Nanobody edits against a Streptomyces DUF2267 protein

The surface this nanobody covers is mostly helical. One helix presents a tryptophan and an arginine among small side chains, with a glutamine-bearing loop to one side and a patch of leucine, glycine and proline to the other. It belongs to the target, a DUF2267 domain-containing protein from Streptomyces. All structures and binding outcomes here are computed, and none has been measured.

Target sequence: MTVTTVTTTQDRATATTPGAGVDADGWPALIDAVRDAGQYPTRAEAERITRIVLSALGGHVTGEERVDLARALPAEAARVIASQIPATRPLTAAEFVDSVAARIEGATPATARWDVSSVLSVLPPRVGKDLVNRILAELPPGYALLFGLPELTRAA

Starting nanobody: EVQLAESGGGLVEPGGSLRLSCAASGRIRYILIFGWGRQAPGKQRELVATILGEVNTNYVDSVKGRFTISRDNAKNTVYLQMNSLKPEDTAVYYCNAMFLDLSGVVKGSWGQGTQVTVSS

Co-folded model of the target and the binder:
């Protein structure tokens, strides 16, 4: 038997809670997707990075998109996003990455960019590409690649 | 089902140059981020350079101005031009990619590594 594993693949199979947010995959499944995308060695590290990046995202999504995002995510993710005070001025994509780096001990621009994309890029299949496109429409250029969507334009 | 194959490592004198290459193959729709990490003996692996899309690059301070990351999307290949090499650059260098697979799932992968040794 390998060291990894046997109980973690089905940790959350039993929970069906009325009144939770829309939870097609649940919080554990979101964390597993982030762990896989970011190649994090532990689930705990993936969860910590997820909370930091979602917290930063919560400062940049407003209006109907914020409500729709919270409804489309697991309840724990929605709470992290909802607990943030939205910024009055959206950060550039580079400033957003820097803001995440500031929250992670020992981060570099390279690792923070990786961490940001590890979390944001798992969102479109979970919340829907149309919602992500509406979010991107309100943000400066450069965020599409952070969300795992190809950037098709050459305009800066 | 994605493979990253590094090449270009070797032994070089201080002040010398090397160019690393890494080709990605397999079930890939789009590579979001290429990166180069390195691991010296007894240390943790660390990313030292990344490229997001085609032009958005970042470097750790210790290599800034000496290393240049670039990519060729037609070949799904990333490069690391390493100039003015120092003994402290000695490490195994790993290619790293975060990509969208053909099923629309985002995944990460590391290559096998290529040794770079800088010594007189």
């Amino acid at each position: 038997m390998t060291v990894t594993t046997v109980t973690t693949t089905q940790d959350r199979a039993t929970a069906t809670t009325p009144g939770a947010g829309v939870d097609a995959d649940g919080w554990p499944a979101l964390i597993d997707a982030v762990r896989d995308a970011g190649q994090y060695p532990t689930r705990a590290e993936a969860e910590r990075i997820t909370r930091i990046v979602l917290s930063a995202l919560g400062g940049h999504v407003t209006g109907e998109e914020r409500v729709d995002l919270a409804r489309a995510l697991p309840a724990e993710a929605a709470r992290v996003i909802a607990s943030q005070i939205p910024a009055t001025r959206p950060l550039t994509a580079a400033e957003f990455v820097d803001s995440v780096a500031a929250r992670i001990e020992g981060a570099t621009p390279a690792t923070a960019r990786w961490d940001v994309s590890s979390v944001l890029s798992v969102l479109p299949p979970r919340v829907g590409k149309d919602l992500v496109n509406r979010i991107l429409a309100e943000l400066p250029p450069g965020y599409a690649l952070l969300f795992g969507l190809p950037e098709l334009t050459r305009a800066a | 089902e994605v493979q990253l194959a590094e090449s270009g490592g070797g032994l070089v004198e201080p002040g010398g140059s090397l160019r690393l290459s890494c080709a990605a193959s397999g079930r890939i729709r789009y590579i979001l981020i290429f990166g180069w990490g390195r691991q010296a003996p007894g240390k943790q692996r660390e990313l030292v350079a990344t490229i997001l899309g085609e032009v958005n690059t970042n470097y750790v301070d210790s290599v800034k101005g000496r290393f240049t990351i670039s990519r060729d999307n037609a070949k799904n290949t990333v490069y690391l031009q390493m100039n003015s090499l120092k003994p402290e650059d000695t490490a195994v260098y790993y290619c790293n990619a975060m990509f969208l697979d053909l099923s629309g799932v985002v995944k990460g992968s590391w290559g096998q590594g290529t040794q770079v040794t800088v010594s007189s």

Numbering runs sequentially along each chain, without an antibody scheme. In the starting model, the binder's Ile33, Leu47, Asn96 and Met98 gather around target Trp114, while its Leu52 and Asn56 meet target Arg113. On the flanks, binder Tyr30 lies against target Pro150, and binder Gly108 and Trp110 meet target Gln39. Each variant is made from the best design so far, called the reference, and compared with it.

The first variant has valine in place of Ile31, in CDR1, and is predicted to bind far better. Neither side chain keeps a steady contact with the target, so direct contacts do not explain the gain. Valine is one carbon smaller and may let the loop settle differently. Val31 is carried forward in the new reference.

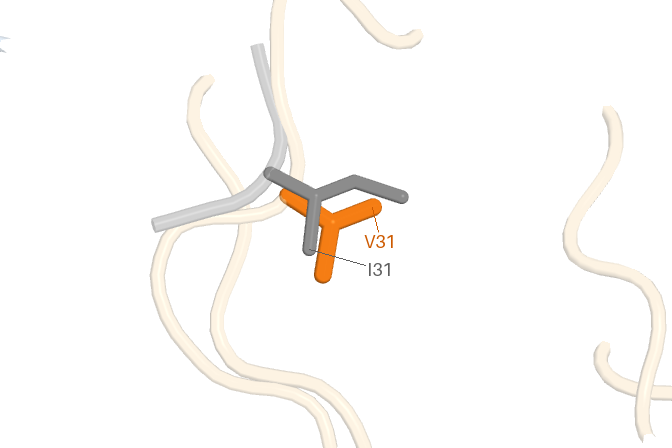
Valine in place of Ile31, with the old side chain gray and the new one orange; target residues, blue in close-ups, are too distant to appear. In every panel, a dashed line is a polar contact in that particular model; the text follows the consensus of the predictions, so the two can differ.

Asparagine in place of Gly53 and leucine in place of Thr57, both in CDR2, are strongly disfavored by the calculation. Position 53 only grazes target Leu145 before and after, and position 57 loses a faint contact with target Arg113. These small changes explain little. The loop may need glycine's backbone freedom, but the two edits cannot be separated.

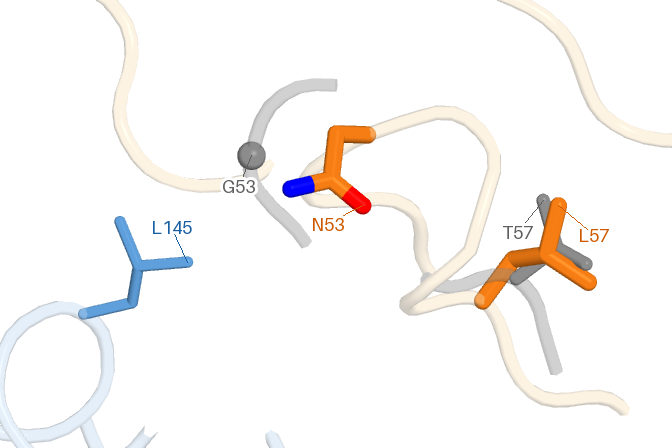
Asparagine in place of Gly53 and leucine in place of Thr57, with target Leu145.

With leucine in place of Gly108, in CDR3, the nanobody is much less likely to bind, by the model. The glycine backbone hydrogen-bonds to target Gln39 and to the backbone of target Asp36. The variant docks differently, with Leu108 just brushing target Arg113 and Leu145. Such a close approach between backbones probably leaves little room for a bulky side chain.

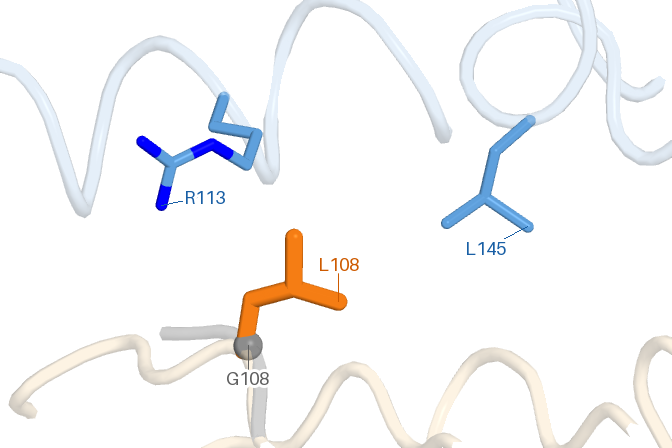
Leucine in place of Gly108, with target Arg113 and Leu145 and the old binder laid onto the new pose.

A variant pairing phenylalanine in place of Tyr30 with asparagine in place of Ser109 is predicted to bind far worse. In the reference, the CDR1 tyrosine rests on target Pro150, and the CDR3 serine lightly touches target Gln39. The variant cannot be placed with confidence. Phenylalanine keeps the ring, so the missing hydroxyl or the change beside binder Gly108 could be responsible.

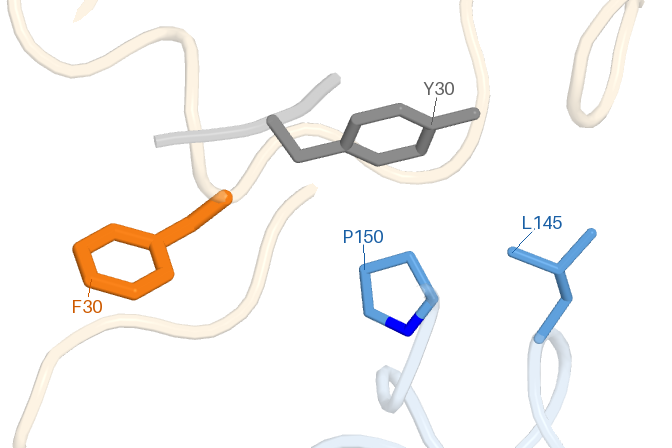
Phenylalanine in place of Tyr30, laid onto the earlier pose, with target Leu145 and Pro150.

Methionine in place of Ile33, in CDR1, makes binding much less likely in the model. Isoleucine sits against target Trp114, and with methionine no reliable pose emerges. Both are hydrophobic, which suggests that the indole ring is better matched by a compact, branched neighbor than by a long, flexible one.

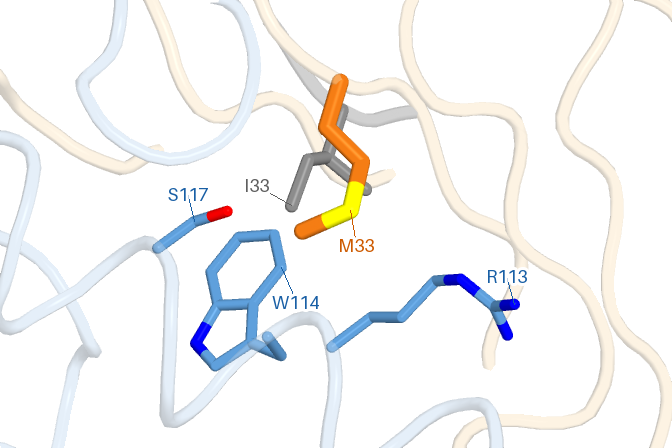
Methionine in place of Ile33, with target Arg113, Trp114 and Ser117.

Methionine in place of Leu32, together with tryptophan in place of Asn58, is heavily disfavored by the calculation. In the reference, Leu32 of CDR1 covers target Gly148 and Pro150, while Asn58 of CDR2 lies against target Pro109 and Ala110. The variant's placement is uncertain. Tryptophan may be too large for the start of that helix, though the methionine could also be at fault.

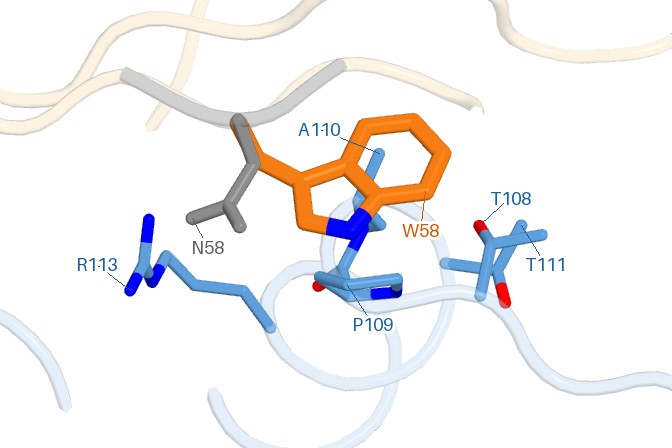
Tryptophan in place of Asn58, laid onto the earlier pose, with target Thr108, Pro109, Ala110, Thr111 and Arg113.

Tyrosine in place of Asn96, at the base of CDR3, gives far worse predicted binding. The asparagine is tucked against target Trp114, whereas the tyrosine meets target Pro150 in a different pose. A likely reading is that the larger side chain takes up space the target's tryptophan needs.

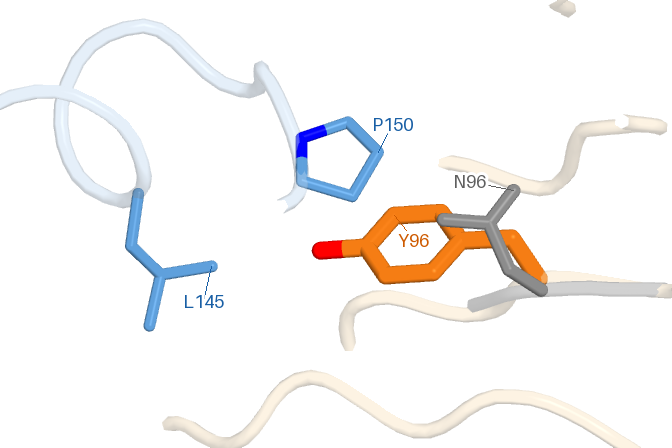
Tyrosine in place of Asn96, with target Leu145 and Pro150 and the old binder laid onto the new pose.

The variant with isoleucine in place of Leu100, in CDR3, is much less likely to bind, by the model. Leucine presses on target Pro150, but isoleucine only skims target Gly148. The pose shifts, and binder Tyr30, Thr50 and Val106 lose their packing against target Pro150, Ala110 and Ser121, respectively. Moving a branch point seems enough to disturb the fit across the interface.

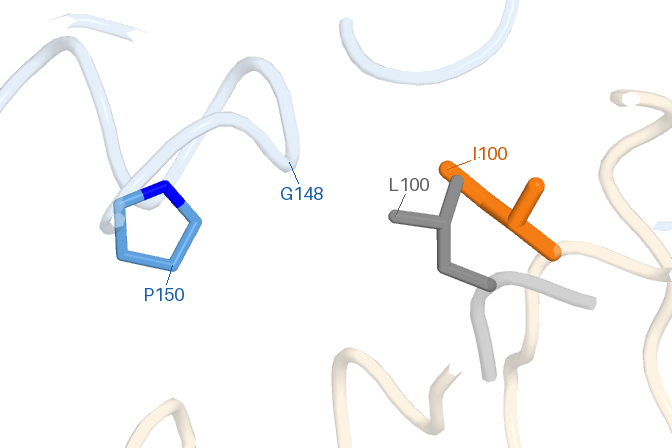
Isoleucine in place of Leu100, with target Gly148 and Pro150.

Isoleucine in place of Leu52 and phenylalanine in place of Asn96 yield a variant predicted to bind far worse. The nanobody docks another way. Its CDR2 position 52 leaves target Arg113 and Leu145 for glancing contacts with Asp36, Ala37, Ser121 and Val122, and its position 96 moves from target Trp114 to Pro150. The resemblance to the tyrosine variant points to the ring at 96, without clearing the other edit.

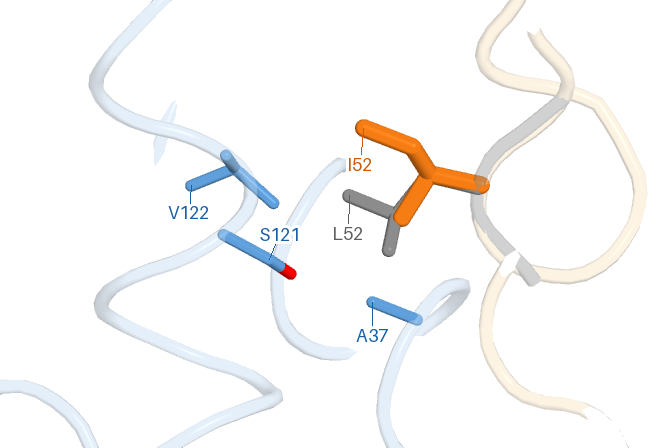
Isoleucine in place of Leu52, with target Ala37, Ser121 and Val122 and the old binder laid onto the new pose.

When leucine in place of Ile33 is combined with tyrosine in place of Gly53, the calculation strongly disfavors the result. Ile33 leans on target Trp114 and Gly53 just reaches target Leu145, but the variant has no dependable pose. Either the altered branching or the added bulk could be the cause, and each position has already figured in a disfavored variant.

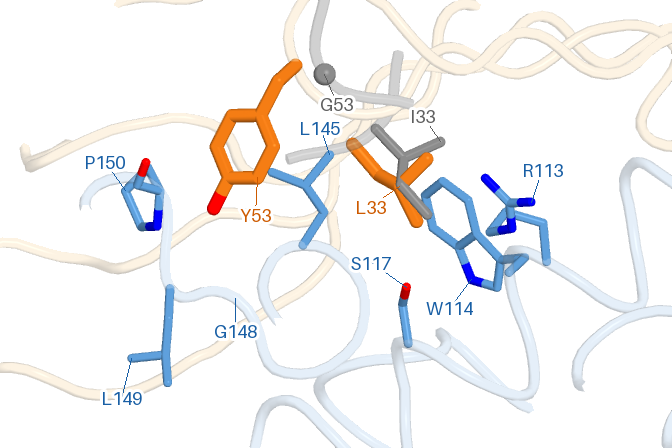
Leucine in place of Ile33 and tyrosine in place of Gly53, with target residues including Arg113, Trp114, Leu145 and Pro150.

With glutamate in place of Tyr30, the nanobody is predicted to bind much worse. The edit removes the ring lying on target Pro150, and the model no longer settles on a pose. Aromatic faces pair well with proline, and a charged carboxylate is presumably a poor substitute.

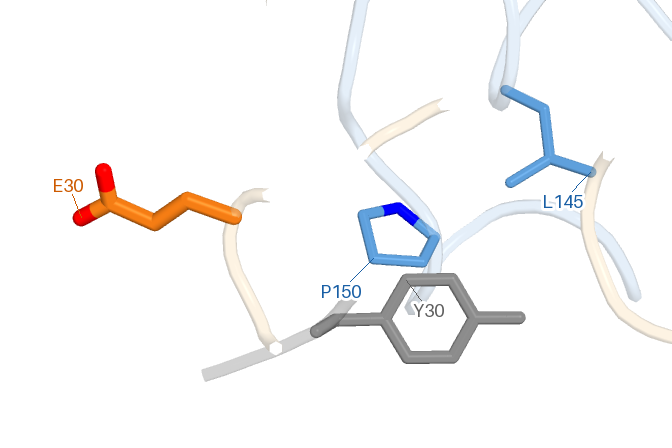
Glutamate in place of Tyr30, laid onto the earlier pose, with target Leu145 and Pro150.

Methionine in place of Leu52 is disfavored in the calculation by a wide margin. Like leucine, it lies against target Arg113 and Leu145, although the pose shifts. The unchanged partners do not account for the loss; leucine's shape may simply seat the binder more precisely.

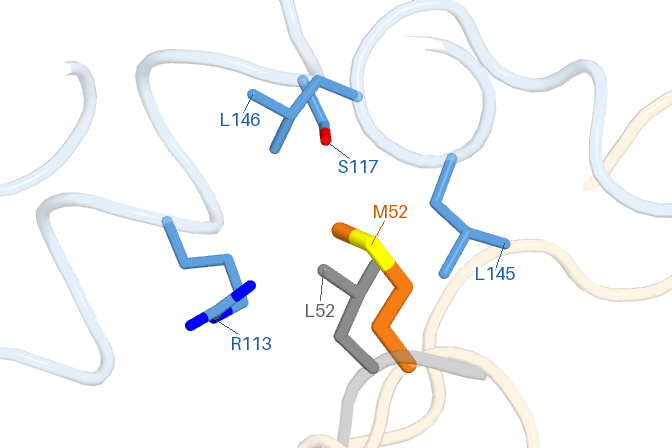
Methionine in place of Leu52, with target Arg113, Ser117, Leu145 and Leu146.

Alanine in place of Leu32 and valine in place of Ser109 leave the nanobody far less likely to bind, by the model. No trustworthy pose is found. Alanine is probably too short to cover target Gly148 and Pro150 as leucine does, but replacing the serine near target Gln39 may contribute too.

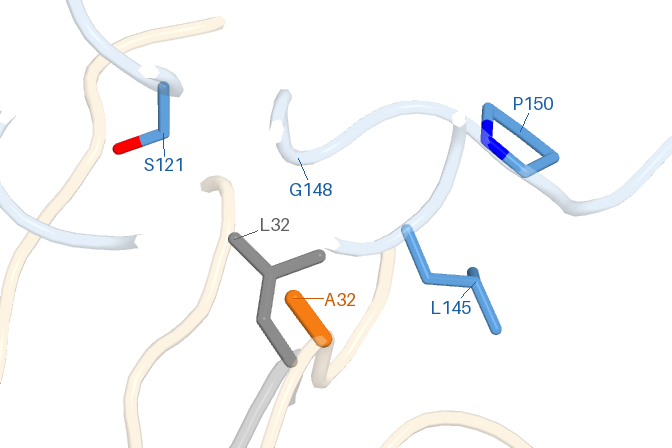
Alanine in place of Leu32, with target Ser121, Leu145, Gly148 and Pro150.

For lysine in place of Gly108, the prediction is much worse binding. Glycine makes backbone hydrogen bonds to target Asp36 and Gln39, while the lysine variant cannot be placed reliably. A charged and a hydrophobic replacement have now both fared badly, which suggests that the constraint is space or backbone geometry.

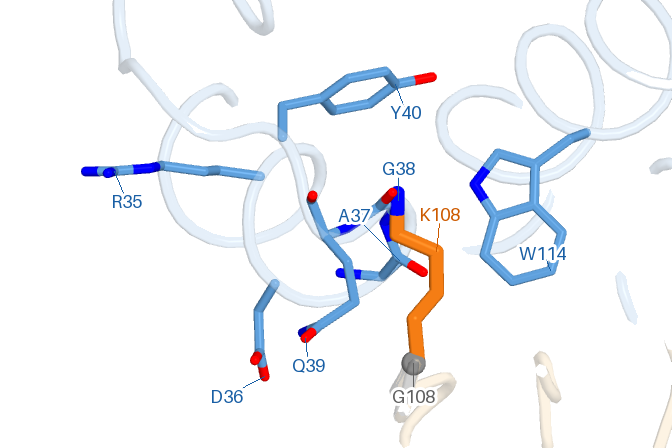
Lysine in place of Gly108, laid onto the earlier pose, with target Arg35 through Tyr40 and Trp114.

A variant carrying methionine in place of Thr50 and isoleucine in place of Leu100 is strongly disfavored by the calculation. In CDR2, Met50 keeps threonine's contact with target Ala110 and also reaches Trp114. However, Ile100 again trades packing on target Pro150 for a slight touch of Gly148, and binder Val60 comes away from target Thr108. The isoleucine is disfavored alone, so all we learn of the methionine is that it does not rescue it.

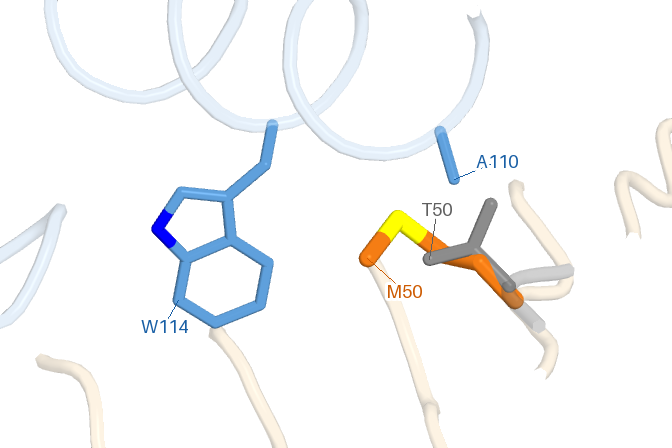
Methionine in place of Thr50, with target Ala110 and Trp114.

Isoleucine in place of Asn56 and aspartate in place of Asn58, both in CDR2, give a variant predicted to bind far better. Asn56, hydrogen-bonded to target Arg113 in the starting model, hardly reaches it in the reference, whereas Ile56 packs against it. Asp58 keeps asparagine's contacts with target Pro109 and Ala110 and adds a salt bridge to the same arginine. Arginine offers both a hydrocarbon stem and a positive tip, so a nonpolar neighbor and a carboxylate plausibly suit it, though neither edit can be credited alone. Both join Val31 in the new reference.

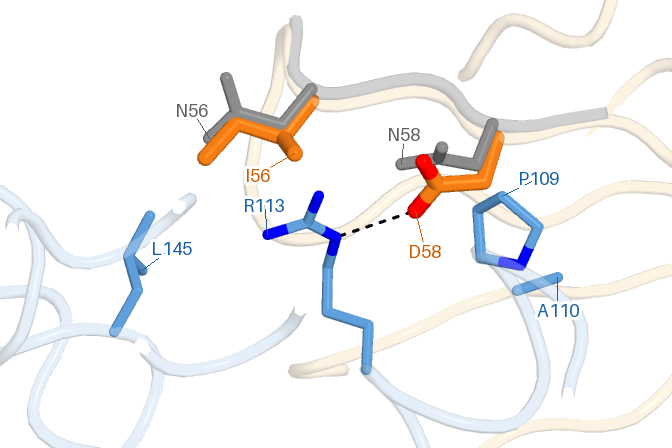
Aspartate in place of Asn58 and isoleucine in place of Asn56, with target Pro109, Ala110, Arg113 and Leu145.

With lysine in place of Leu32 and asparagine in place of Ile56, binding is much less likely, by the model. In a different pose, position 32 leaves target Gly148 and Pro150 to lie on target Trp114 and Ser117, hydrogen-bonding to the target's Ser118 and Ala37 backbone. Position 56 leaves target Arg113 to rest on target Ala33, hydrogen-bonding to its backbone and to target Asp36. These new bonds evidently do not make up for the lost arrangement, and the pairing leaves the worth of Ile56 alone unresolved.

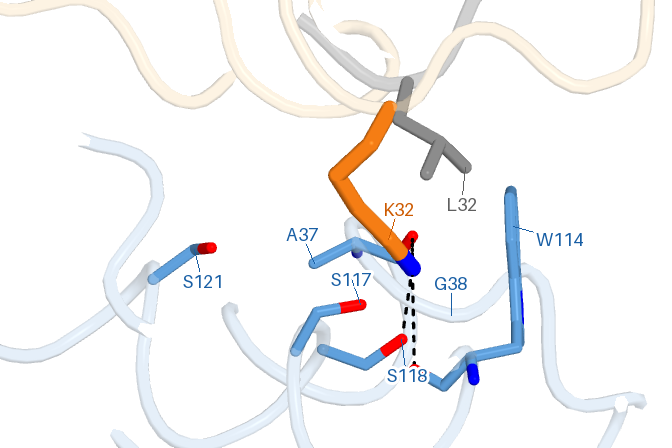
Lysine in place of Leu32, with target Ala37, Gly38, Trp114, Ser117, Ser118 and Ser121 and the old binder laid onto the new pose.

The variant with glycine in place of Leu32 is predicted to bind far worse. The side chain covering target Gly148 and Pro150 is gone, and the pose becomes uncertain. This edit isolates position 32, where lost packing, a looser CDR1 or both probably explain the result.

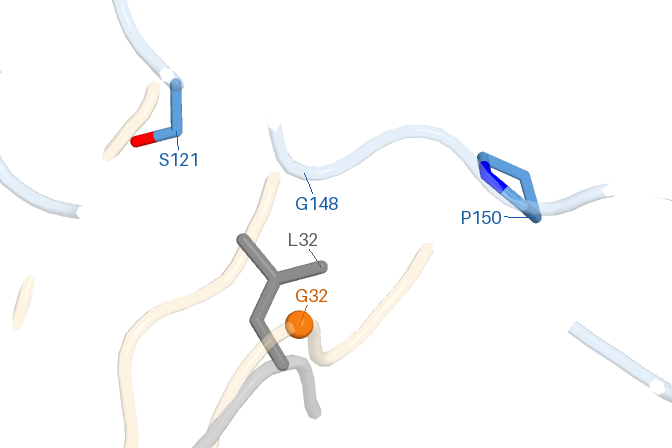
Glycine in place of Leu32, with target Ser121, Gly148 and Pro150.

The best design overall carries Val31, Ile56 and Asp58. It is predicted to bind far better than the starting nanobody, and its interface is modelled with confidence.

Final nanobody: EVQLAESGGGLVEPGGSLRLSCAASGRIRYVLIFGWGRQAPGKQRELVATILGEVITDYVDSVKGRFTISRDNAKNTVYLQMNSLKPEDTAVYYCNAMFLDLSGVVKGSWGQGTQVTVSS

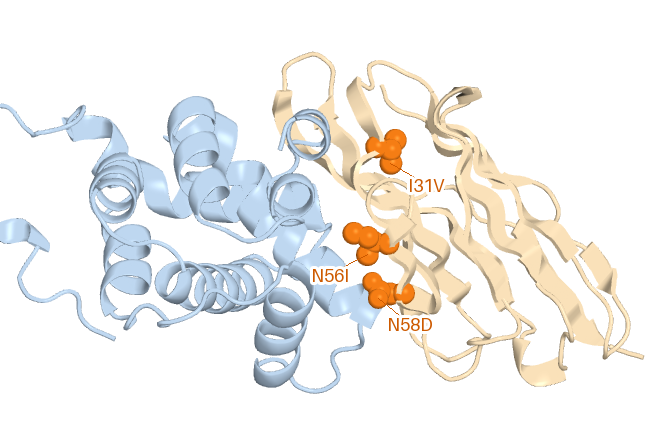
The final complex, with the target pale blue, the binder pale orange and the side chains that differ from the start as orange spheres.

The predictions favor a binder that fits closely around the target's Trp114 and Arg113. For the tryptophan, that means branched Ile33 and small Asn96 on the binder, with Met98 alongside. For the arginine, it means nonpolar Leu52 and Ile56 together with acidic Asp58. On one flank, the target's Gly148 and Pro150 patch is best served by tyrosine at binder position 30 and leucine at 32, with leucine also preferred to isoleucine at 100. On the other, glycine at binder position 108 lets the backbone bond to target Asp36 and Gln39. Valine is favored at 31 without any steady target contact. The binder's Leu47, Val60, Met98, Val106 and Trp110 supply packing but remain untested, as does its Arg29, which sits near the like charge of target Lys129.

The changes to avoid, by these predictions, are bulky side chains at binder position 108, aromatic rings at 96, an acid at 30 and loss of the side chain at 32. Even methionine at 33 or 52 is strongly disfavored, so this surface appears to ask for the matching shape as well as hydrophobic character.